# Side-chain choices in a nanobody against a bacterial SH3 domain-containing protein

The target, an SH3 domain-containing protein from Bacilli, poses a mixed chemical problem. Its site combines hydrophobic side chains, a strand whose backbone offers hydrogen bonds, and nearby acidic groups. A binder must cover the nonpolar surface while giving partners to any polar groups it takes away from water.

Target sequence: MQLKVVENHDGEGIFPTFKKGTLVQEPTPCSHYAHWVSVTIDGHSTYISEDYIDGELLNCDYNPTELITKKGEKVQLLLAVYEWALVKNELGAVGWLPFAKLTSCQA

Starting nanobody sequence: ELQLVESGGGLVQAGGSLTVSCAASGRGFSKYFMGWSRQAPGKERELVAGITTYGFTFYADSVKGRFTISRDNAKNTLYLQMNSLKPEDTAMYYCAAYRPIVRLEKLLDEADYWGQGTQVTVSG

In silico complex, binder last:
């Protein structure tokens, strides 16, 4: 499923891949996205969907790194999680983008 | 707890148009991603179109530009407008509801609810 970027995205940070079973600490509600929480994982402050947490542990491997993109770039949609898309660019880089910066239209 | 019932299928000439609908009953329609899939005789079920809770739409390449998915959360109804129909669009069309976490490669395995389907037949 191919999408197009309609607004530049600078992205925040480069994070490691956190493994399933890693402790998720200090979850607090995110003011911008109702189903996302601010957390500390393995000493890193980041955001995660509530659906990736079972009790106090990650239920899957998770990398919160956002993809840096320019308007007009094409990306492959891999996963849709509420307001955010996990996508892959033409160079094979994988990262998160908000759906607000994407379109499905390809003429 | 969501029940899905498709309607609006029928026989249509090639080049024609048809709208199919999916009426949802139960709670929480607006909290689900929704989709249309289809299955032709002797073939595997395939995704046709999807729509997120926030209105983002996506389509299979085979229907892009011809089909439009939409939803009306006030009426608990999902729609698929099909234009420029071809004989290869002949299939049973199924409505599906997903939690708002969807892996595109596993879409058929991740639906929480399926409808019973409505038949669309396109004749030349």

All structures and binding changes here come from computational prediction, with no laboratory measurement. Residues are numbered sequentially along each chain, not by an antibody scheme.

In the starting model, the binder's CDR3 loop lies along target residues L77 to Y82, with backbone hydrogen bonds from binder P100, V102 and L104. In CDR2, binder F56 sits among target L3, F99, L102, T103 and S104, while binder Y54 meets target Y82 and E83.

1. Within the binder, V102F and R103I together decrease predicted affinity for the target. In the starting CDR3, V102 pairs its backbone with target A80, and R103 rests against target L79. The variant cannot be placed reliably on the target, so its contacts are unknown. A bulky ring at 102 may disturb the backbone pairing, but the effects of the two edits cannot be separated. The starting design is kept.

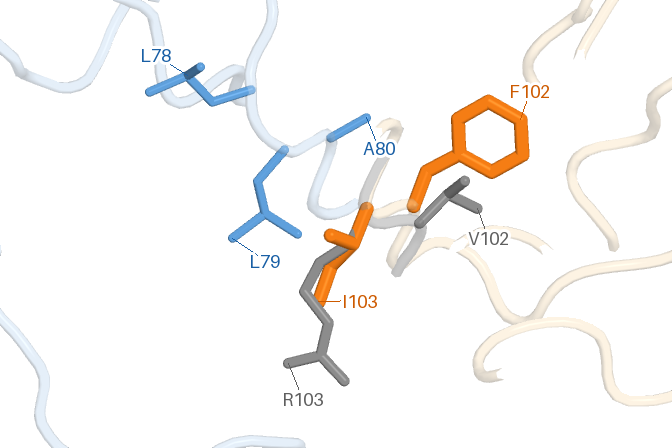
Binder edits V102F and R103I near target L78, L79 and A80, with old side chains in gray, new ones in orange and target residues in blue. Each close-up shows one of several predicted models, with close polar atoms joined by dashes; only those that persist from model to model count as bonds in the text.

2. When L104I is introduced into the starting design, predicted binding is greatly improved. Leucine at this CDR3 position contacts target L77 and forms a backbone hydrogen bond with target L78. Isoleucine keeps both interactions and also packs against target L78 and L79. Nearby, binder V102 settles onto target A80, and binder P100 gains contact with target D51 while losing its hydrogen bond to target Y82. Because the two side chains are isomers, the gain probably reflects shape: isoleucine branches at the β-carbon, which suits an extended backbone. This variant becomes the best design so far.

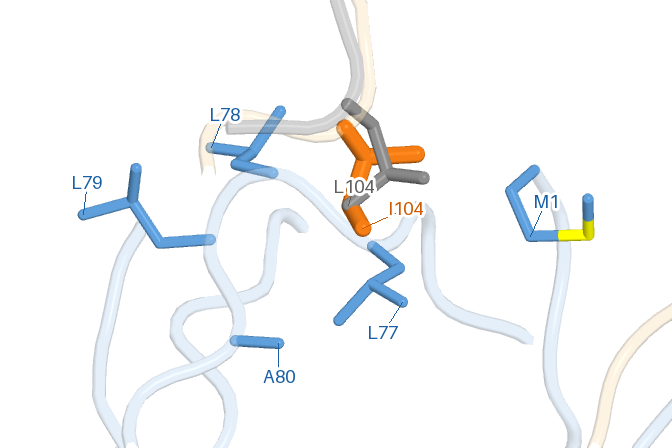
Binder edit L104I beside target M1 and L77 to A80.

3. The variant carrying F56P is predicted to bind far more weakly than the best design so far. In CDR2, the phenylalanine spans target L3, F99, L102 and T103, whereas proline reaches only F99 and L102. Proline is probably too small to cover this largely hydrophobic patch, and its constrained backbone may also distort the loop. F56 stays.

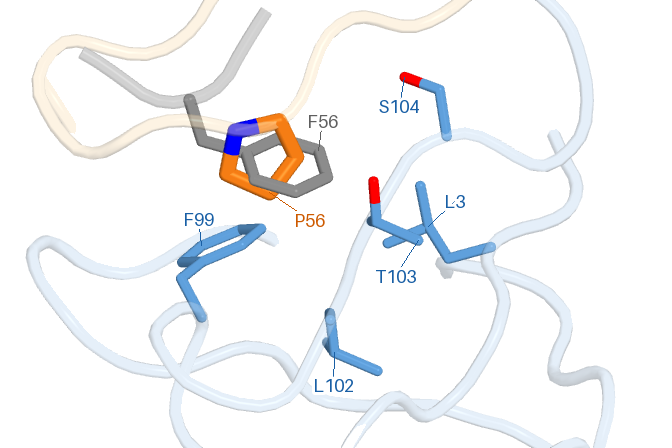
Binder edit F56P among target L3, F99, L102, T103 and S104.

4. Making P100L and I104L together sharply decreases predicted affinity. Before these CDR3 edits, P100 lies against target D51 and Y82, and I104 covers target L77 to L79. Afterward the model finds no dependable binding arrangement. Undoing the edit of variant 2 plausibly contributes, but the share due to P100L is unknown. Neither edit is kept.

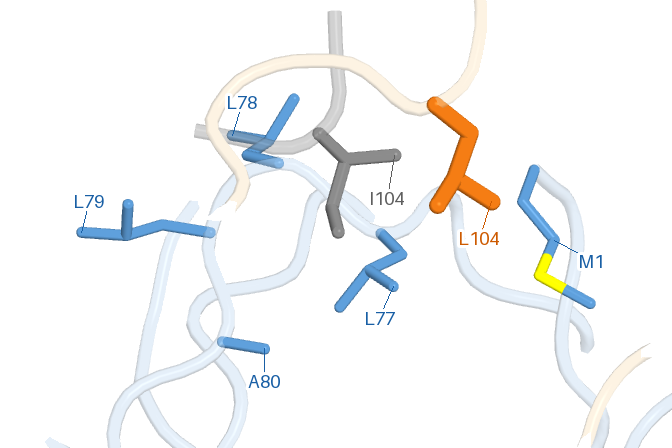
Binder edit I104L with target M1 and L77 to A80.

5. When R103T is introduced into the best design so far, modelled binding is greatly weakened. Arginine in CDR3 leans on target L79, while threonine only grazes target L78 and L79. Although arginine is charged at its tip, its long hydrocarbon stem can pack against a leucine, and threonine may lack the reach to do so. R103 is retained.

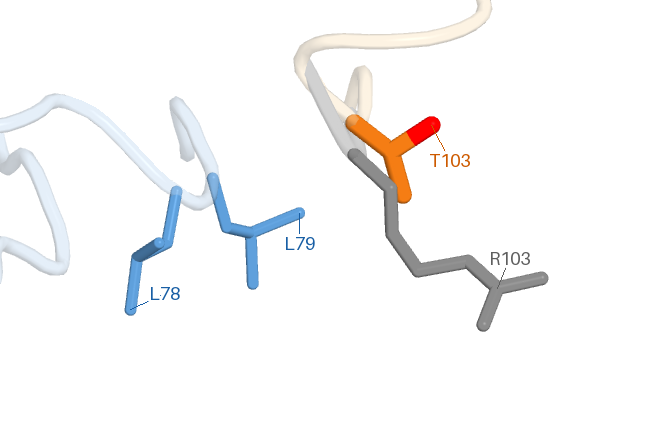
Binder edit R103T next to target L78 and L79.

6. With M34L and V102T, the binder is expected to bind more weakly than the best design so far. Position 34 in CDR1 makes no lasting target contact as either residue. In CDR3, V102 packs against target A80 and pairs with its backbone, but threonine loses both interactions and merely brushes target L79. Threonine resembles valine with a hydroxyl in place of a methyl, which may be unwelcome on this nonpolar surface. An indirect effect of M34L remains possible, and both edits are dropped.

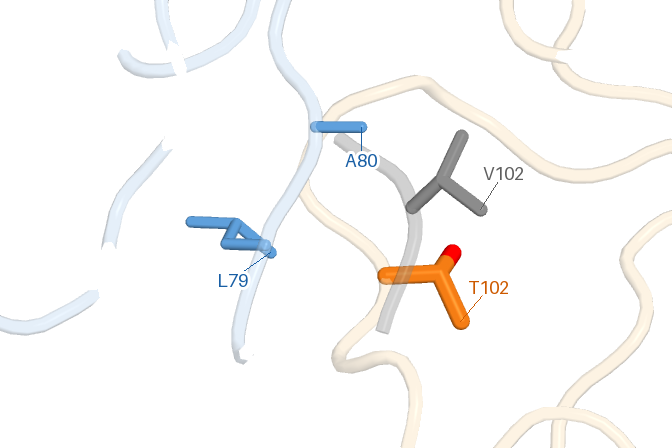
Binder edit V102T beside target L79 and A80.

7. The paired edits F58W and R103Y decrease the binder's predicted affinity. Position 58 in CDR2 still contacts target M1, and position 103 in CDR3 still contacts target L79, so the new rings find no new partners. Elsewhere, the binder gains contacts with target Y82, while its P100 loses target D51 and its I101 loses target Y52. These mixed shifts do not clearly explain the result or implicate either edit, and neither is carried forward.

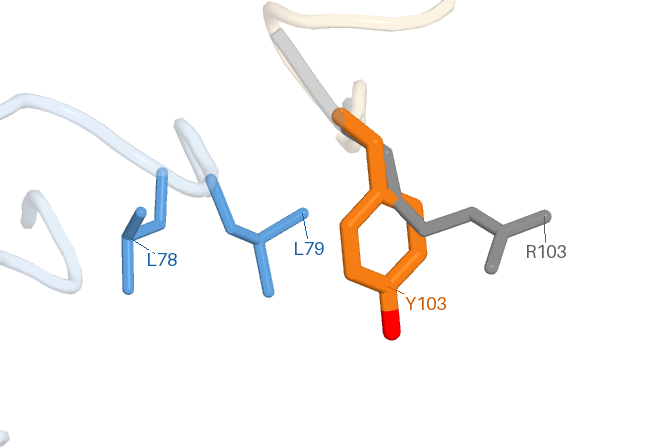
Binder edit R103Y with target L78 and L79.

8. When P100K is introduced, predicted binding is weakened. Proline in CDR3 touches both target D51 and Y82, whereas lysine keeps only D51. A lysine beside an aspartate might seem attractive, but no salt bridge appears in the model. Losing proline's rigidity and its contact with the tyrosine probably outweighs any charge attraction. P100 stays.

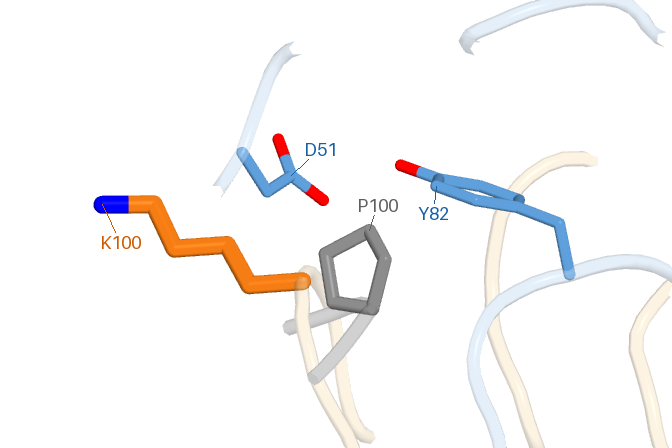
Binder edit P100K near target D51 and Y82.

9. The variant combining F58Y and I101L is predicted to bind more weakly than the best design so far. Both positions keep their partners: target M1 for 58 in CDR2, and target D51, Y52 and V81 for 101 in CDR3. However, the backbone hydrogen bond between binder V102 and target A80 disappears. Changing the branching at 101 could displace its neighbor, though F58Y cannot be excluded as a cause. Both edits are set aside.

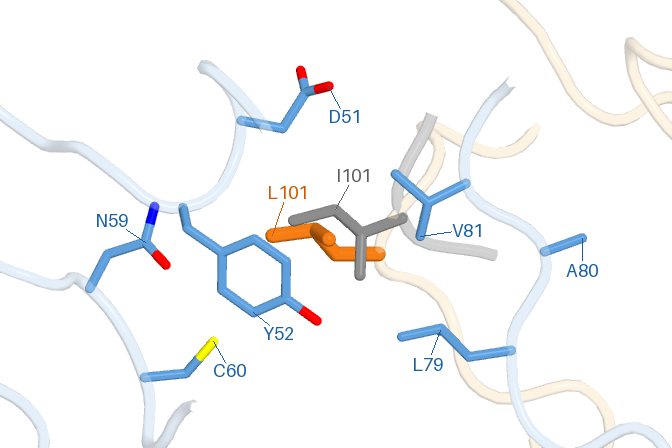
Binder edit I101L amid target residues including D51, Y52, A80 and V81.

10. Within the binder, K31R increases predicted affinity for the target. Lysine at this CDR1 position only skims target H35 and Y82. Arginine packs against H35, hydrogen-bonds to Y82 and forms salt bridges with target E50 and D51. The charge is unchanged, so the advantage probably comes from the broad, flat guanidinium group, which can lie against a ring while donating hydrogen bonds in several directions. K31R joins L104I in the best design so far.

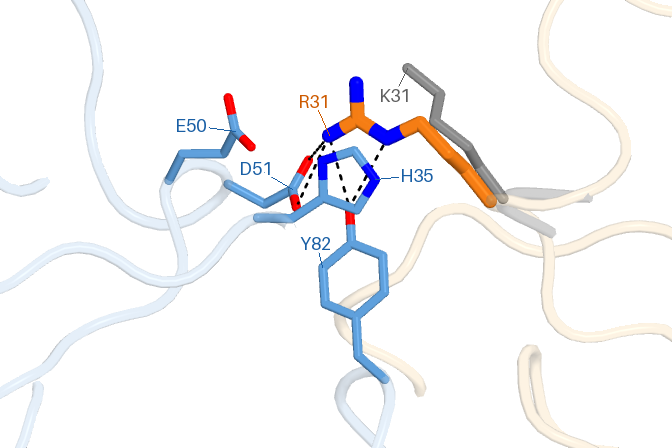
Binder edit K31R with target H35, E50, D51 and Y82.

11. When R31E is introduced into this design, computed binding is weakened. Glutamate gives up arginine's interactions with target H35, E50, D51 and Y82 and forms no stable contact in their place. Its negative charge is probably repelled by the two acidic residues. R31 is kept.

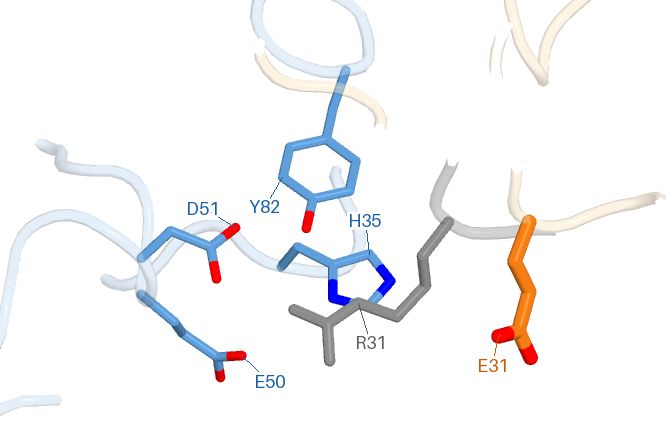
Binder edit R31E with target H35, E50, D51 and Y82.

12. With I101T, the binder is predicted to bind far more weakly than the best design so far. Isoleucine in CDR3 fits against target D51, Y52 and V81. Threonine keeps V81 and hydrogen-bonds to D51 but loses Y52, and binder R31 also loses its packing on target H35. A new hydrogen bond must replace bonds to water, so it may repay little of the lost nonpolar contact. I101 stays.

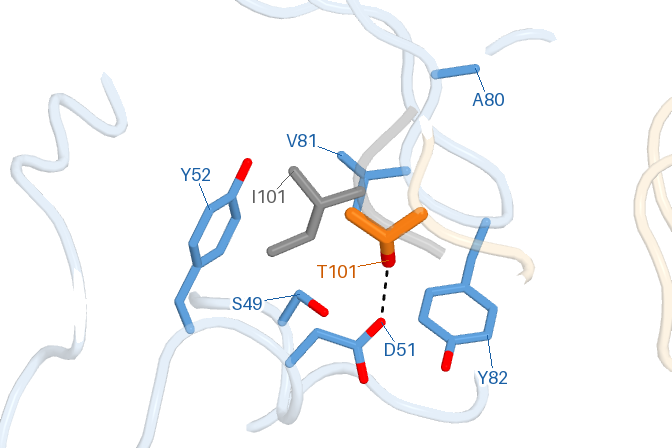
Binder edit I101T among target residues including D51, Y52 and V81.

13. Together, T57A and E105D increase predicted affinity. In CDR2, threonine 57 has only a glancing contact with target S104, whereas alanine forms a backbone hydrogen bond to it. In CDR3, E105 hydrogen-bonds to target Q76, while the shorter aspartate has no persistent partner. The smaller residue at 57 may let the backbone approach more closely, but neither edit is tested alone, so the gain belongs to the pair. Both enter the best design so far.

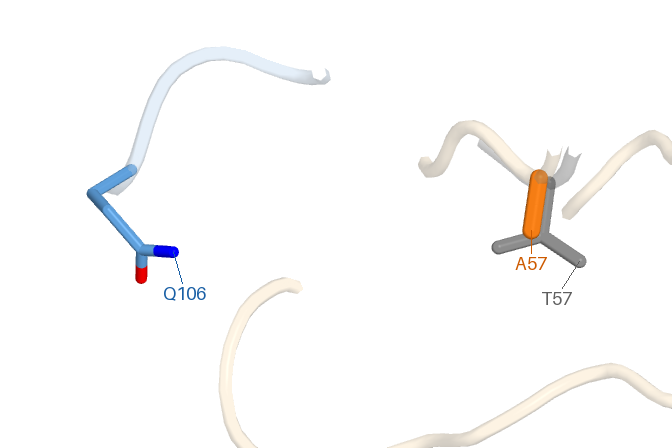
Binder edit T57A near target Q106.

14. When P100R is introduced, predicted binding is greatly weakened. Proline's packing against target D51 and Y82 gives way to marginal contact with target D51 and A80. As with lysine in variant 8, the positive charge finds no salt bridge. This CDR3 position seems to favor a compact, rigid residue over a long, flexible one, and P100 is retained.

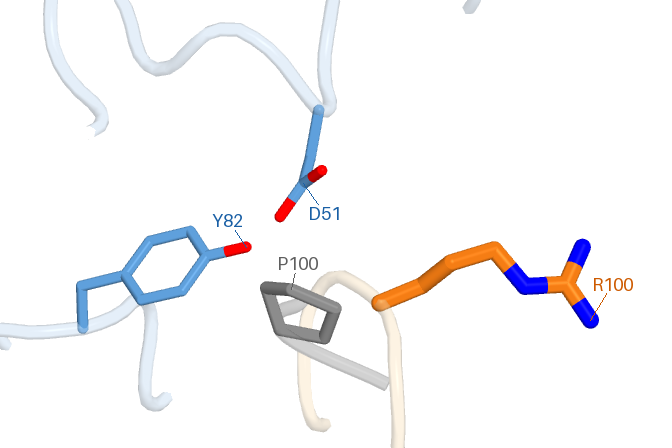
Binder edit P100R beside target D51 and Y82.

15. The variant carrying I101L and I104W is expected to bind far more weakly than the best design so far. Leucine 101 keeps target D51 and Y52 but loses V81. Tryptophan 104 keeps target L77 and L78 and reaches M1, but loses L79. Between them, binder V102 loses its packing and hydrogen bond with target A80, and binder R103 no longer rests on target L79. The pair appears to lift the middle of this CDR3 segment off the strand, although the separate effects are unknown. Neither edit is kept.

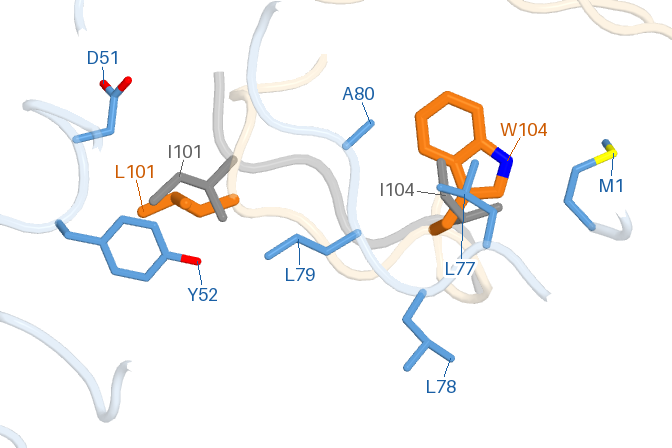
Binder edits I101L and I104W with target M1, D51, Y52 and L77 to A80.

16. Within the binder, T53S leaves predicted affinity essentially unchanged. Both residues at this CDR2 position make only slight contact with target Y82, which suggests that threonine's extra methyl group does little at the interface. The best design so far keeps T53.

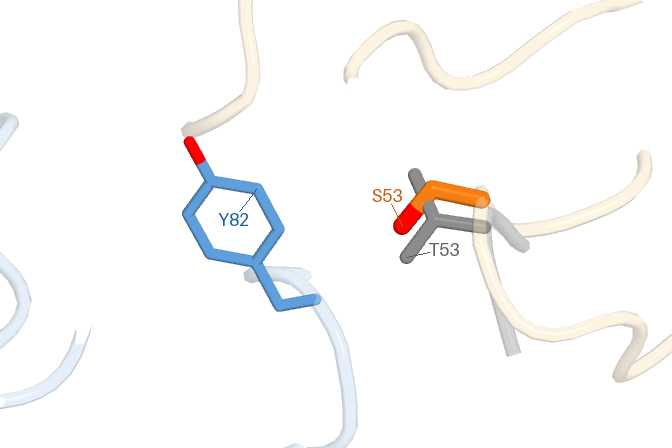
Binder edit T53S near target Y82.

17. When I104L is introduced alone, modelled binding is greatly weakened. Leucine still contacts target L77 and L79 and keeps the backbone hydrogen bond with L78, but no longer packs against that residue. Binder V102 also loses its packing on target A80, and binder A57 its hydrogen bond to target S104. As in variant 2, the branching at 104 seems to affect how the wider interface is seated. I104 stays.

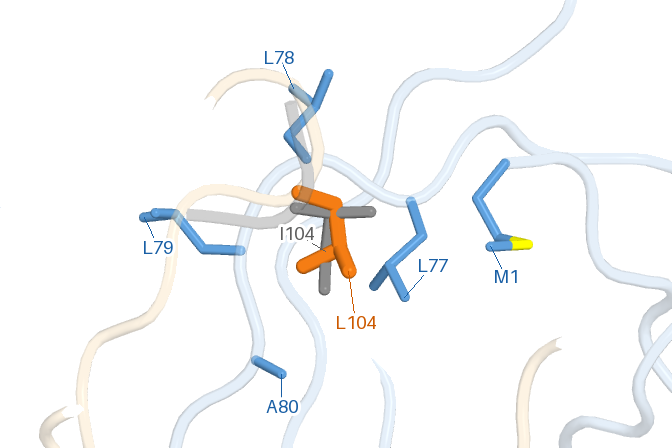
Binder edit I104L alongside target M1 and L77 to A80.

The best design overall is variant 13, which carries K31R, T57A, L104I and E105D. It is predicted to bind far more strongly than the starting design, and its interface is modelled with confidence.

Final sequence: ELQLVESGGGLVQAGGSLTVSCAASGRGFSRYFMGWSRQAPGKERELVAGITTYGFAFYADSVKGRFTISRDNAKNTLYLQMNSLKPEDTAMYYCAAYRPIVRIDKLLDEADYWGQGTQVTVSG

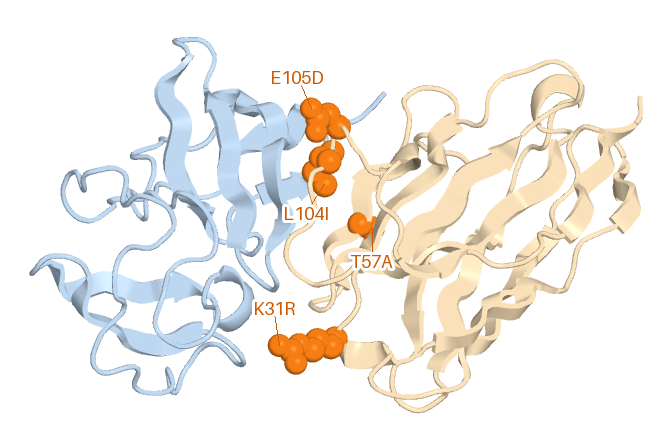
The final complex, with the target in pale blue, the binder in pale orange and side chains that differ from the start as orange spheres.

Against this target, the predictions favor a CDR3 that follows the strand from target L77 to V81, pairing with its backbone and covering its side chains. On the binder, that means compact proline at 100, isoleucine at 101 and 104, and arginine at 103, probably for its long stem. Valine appears to suit 102, though it is altered only alongside other edits.

Outside CDR3, the predictions favor aromatic F56 on the patch around target L3, F99 and L102. They also favor arginine at binder 31, beside the target's acidic residues. The final model shows its contacts with target H35 and Y82, though not the salt bridges of variant 10. Binder A57 and D105 are supported only as a pair, and position 53 tolerates serine.

The binder edits to avoid, on these predictions, are an acid at 31, proline at 56, long basic residues at 100, threonine at 101 or 103, and leucine at 104. Along the target strand, side-chain shape appears to matter even when size and hydrophobicity are matched.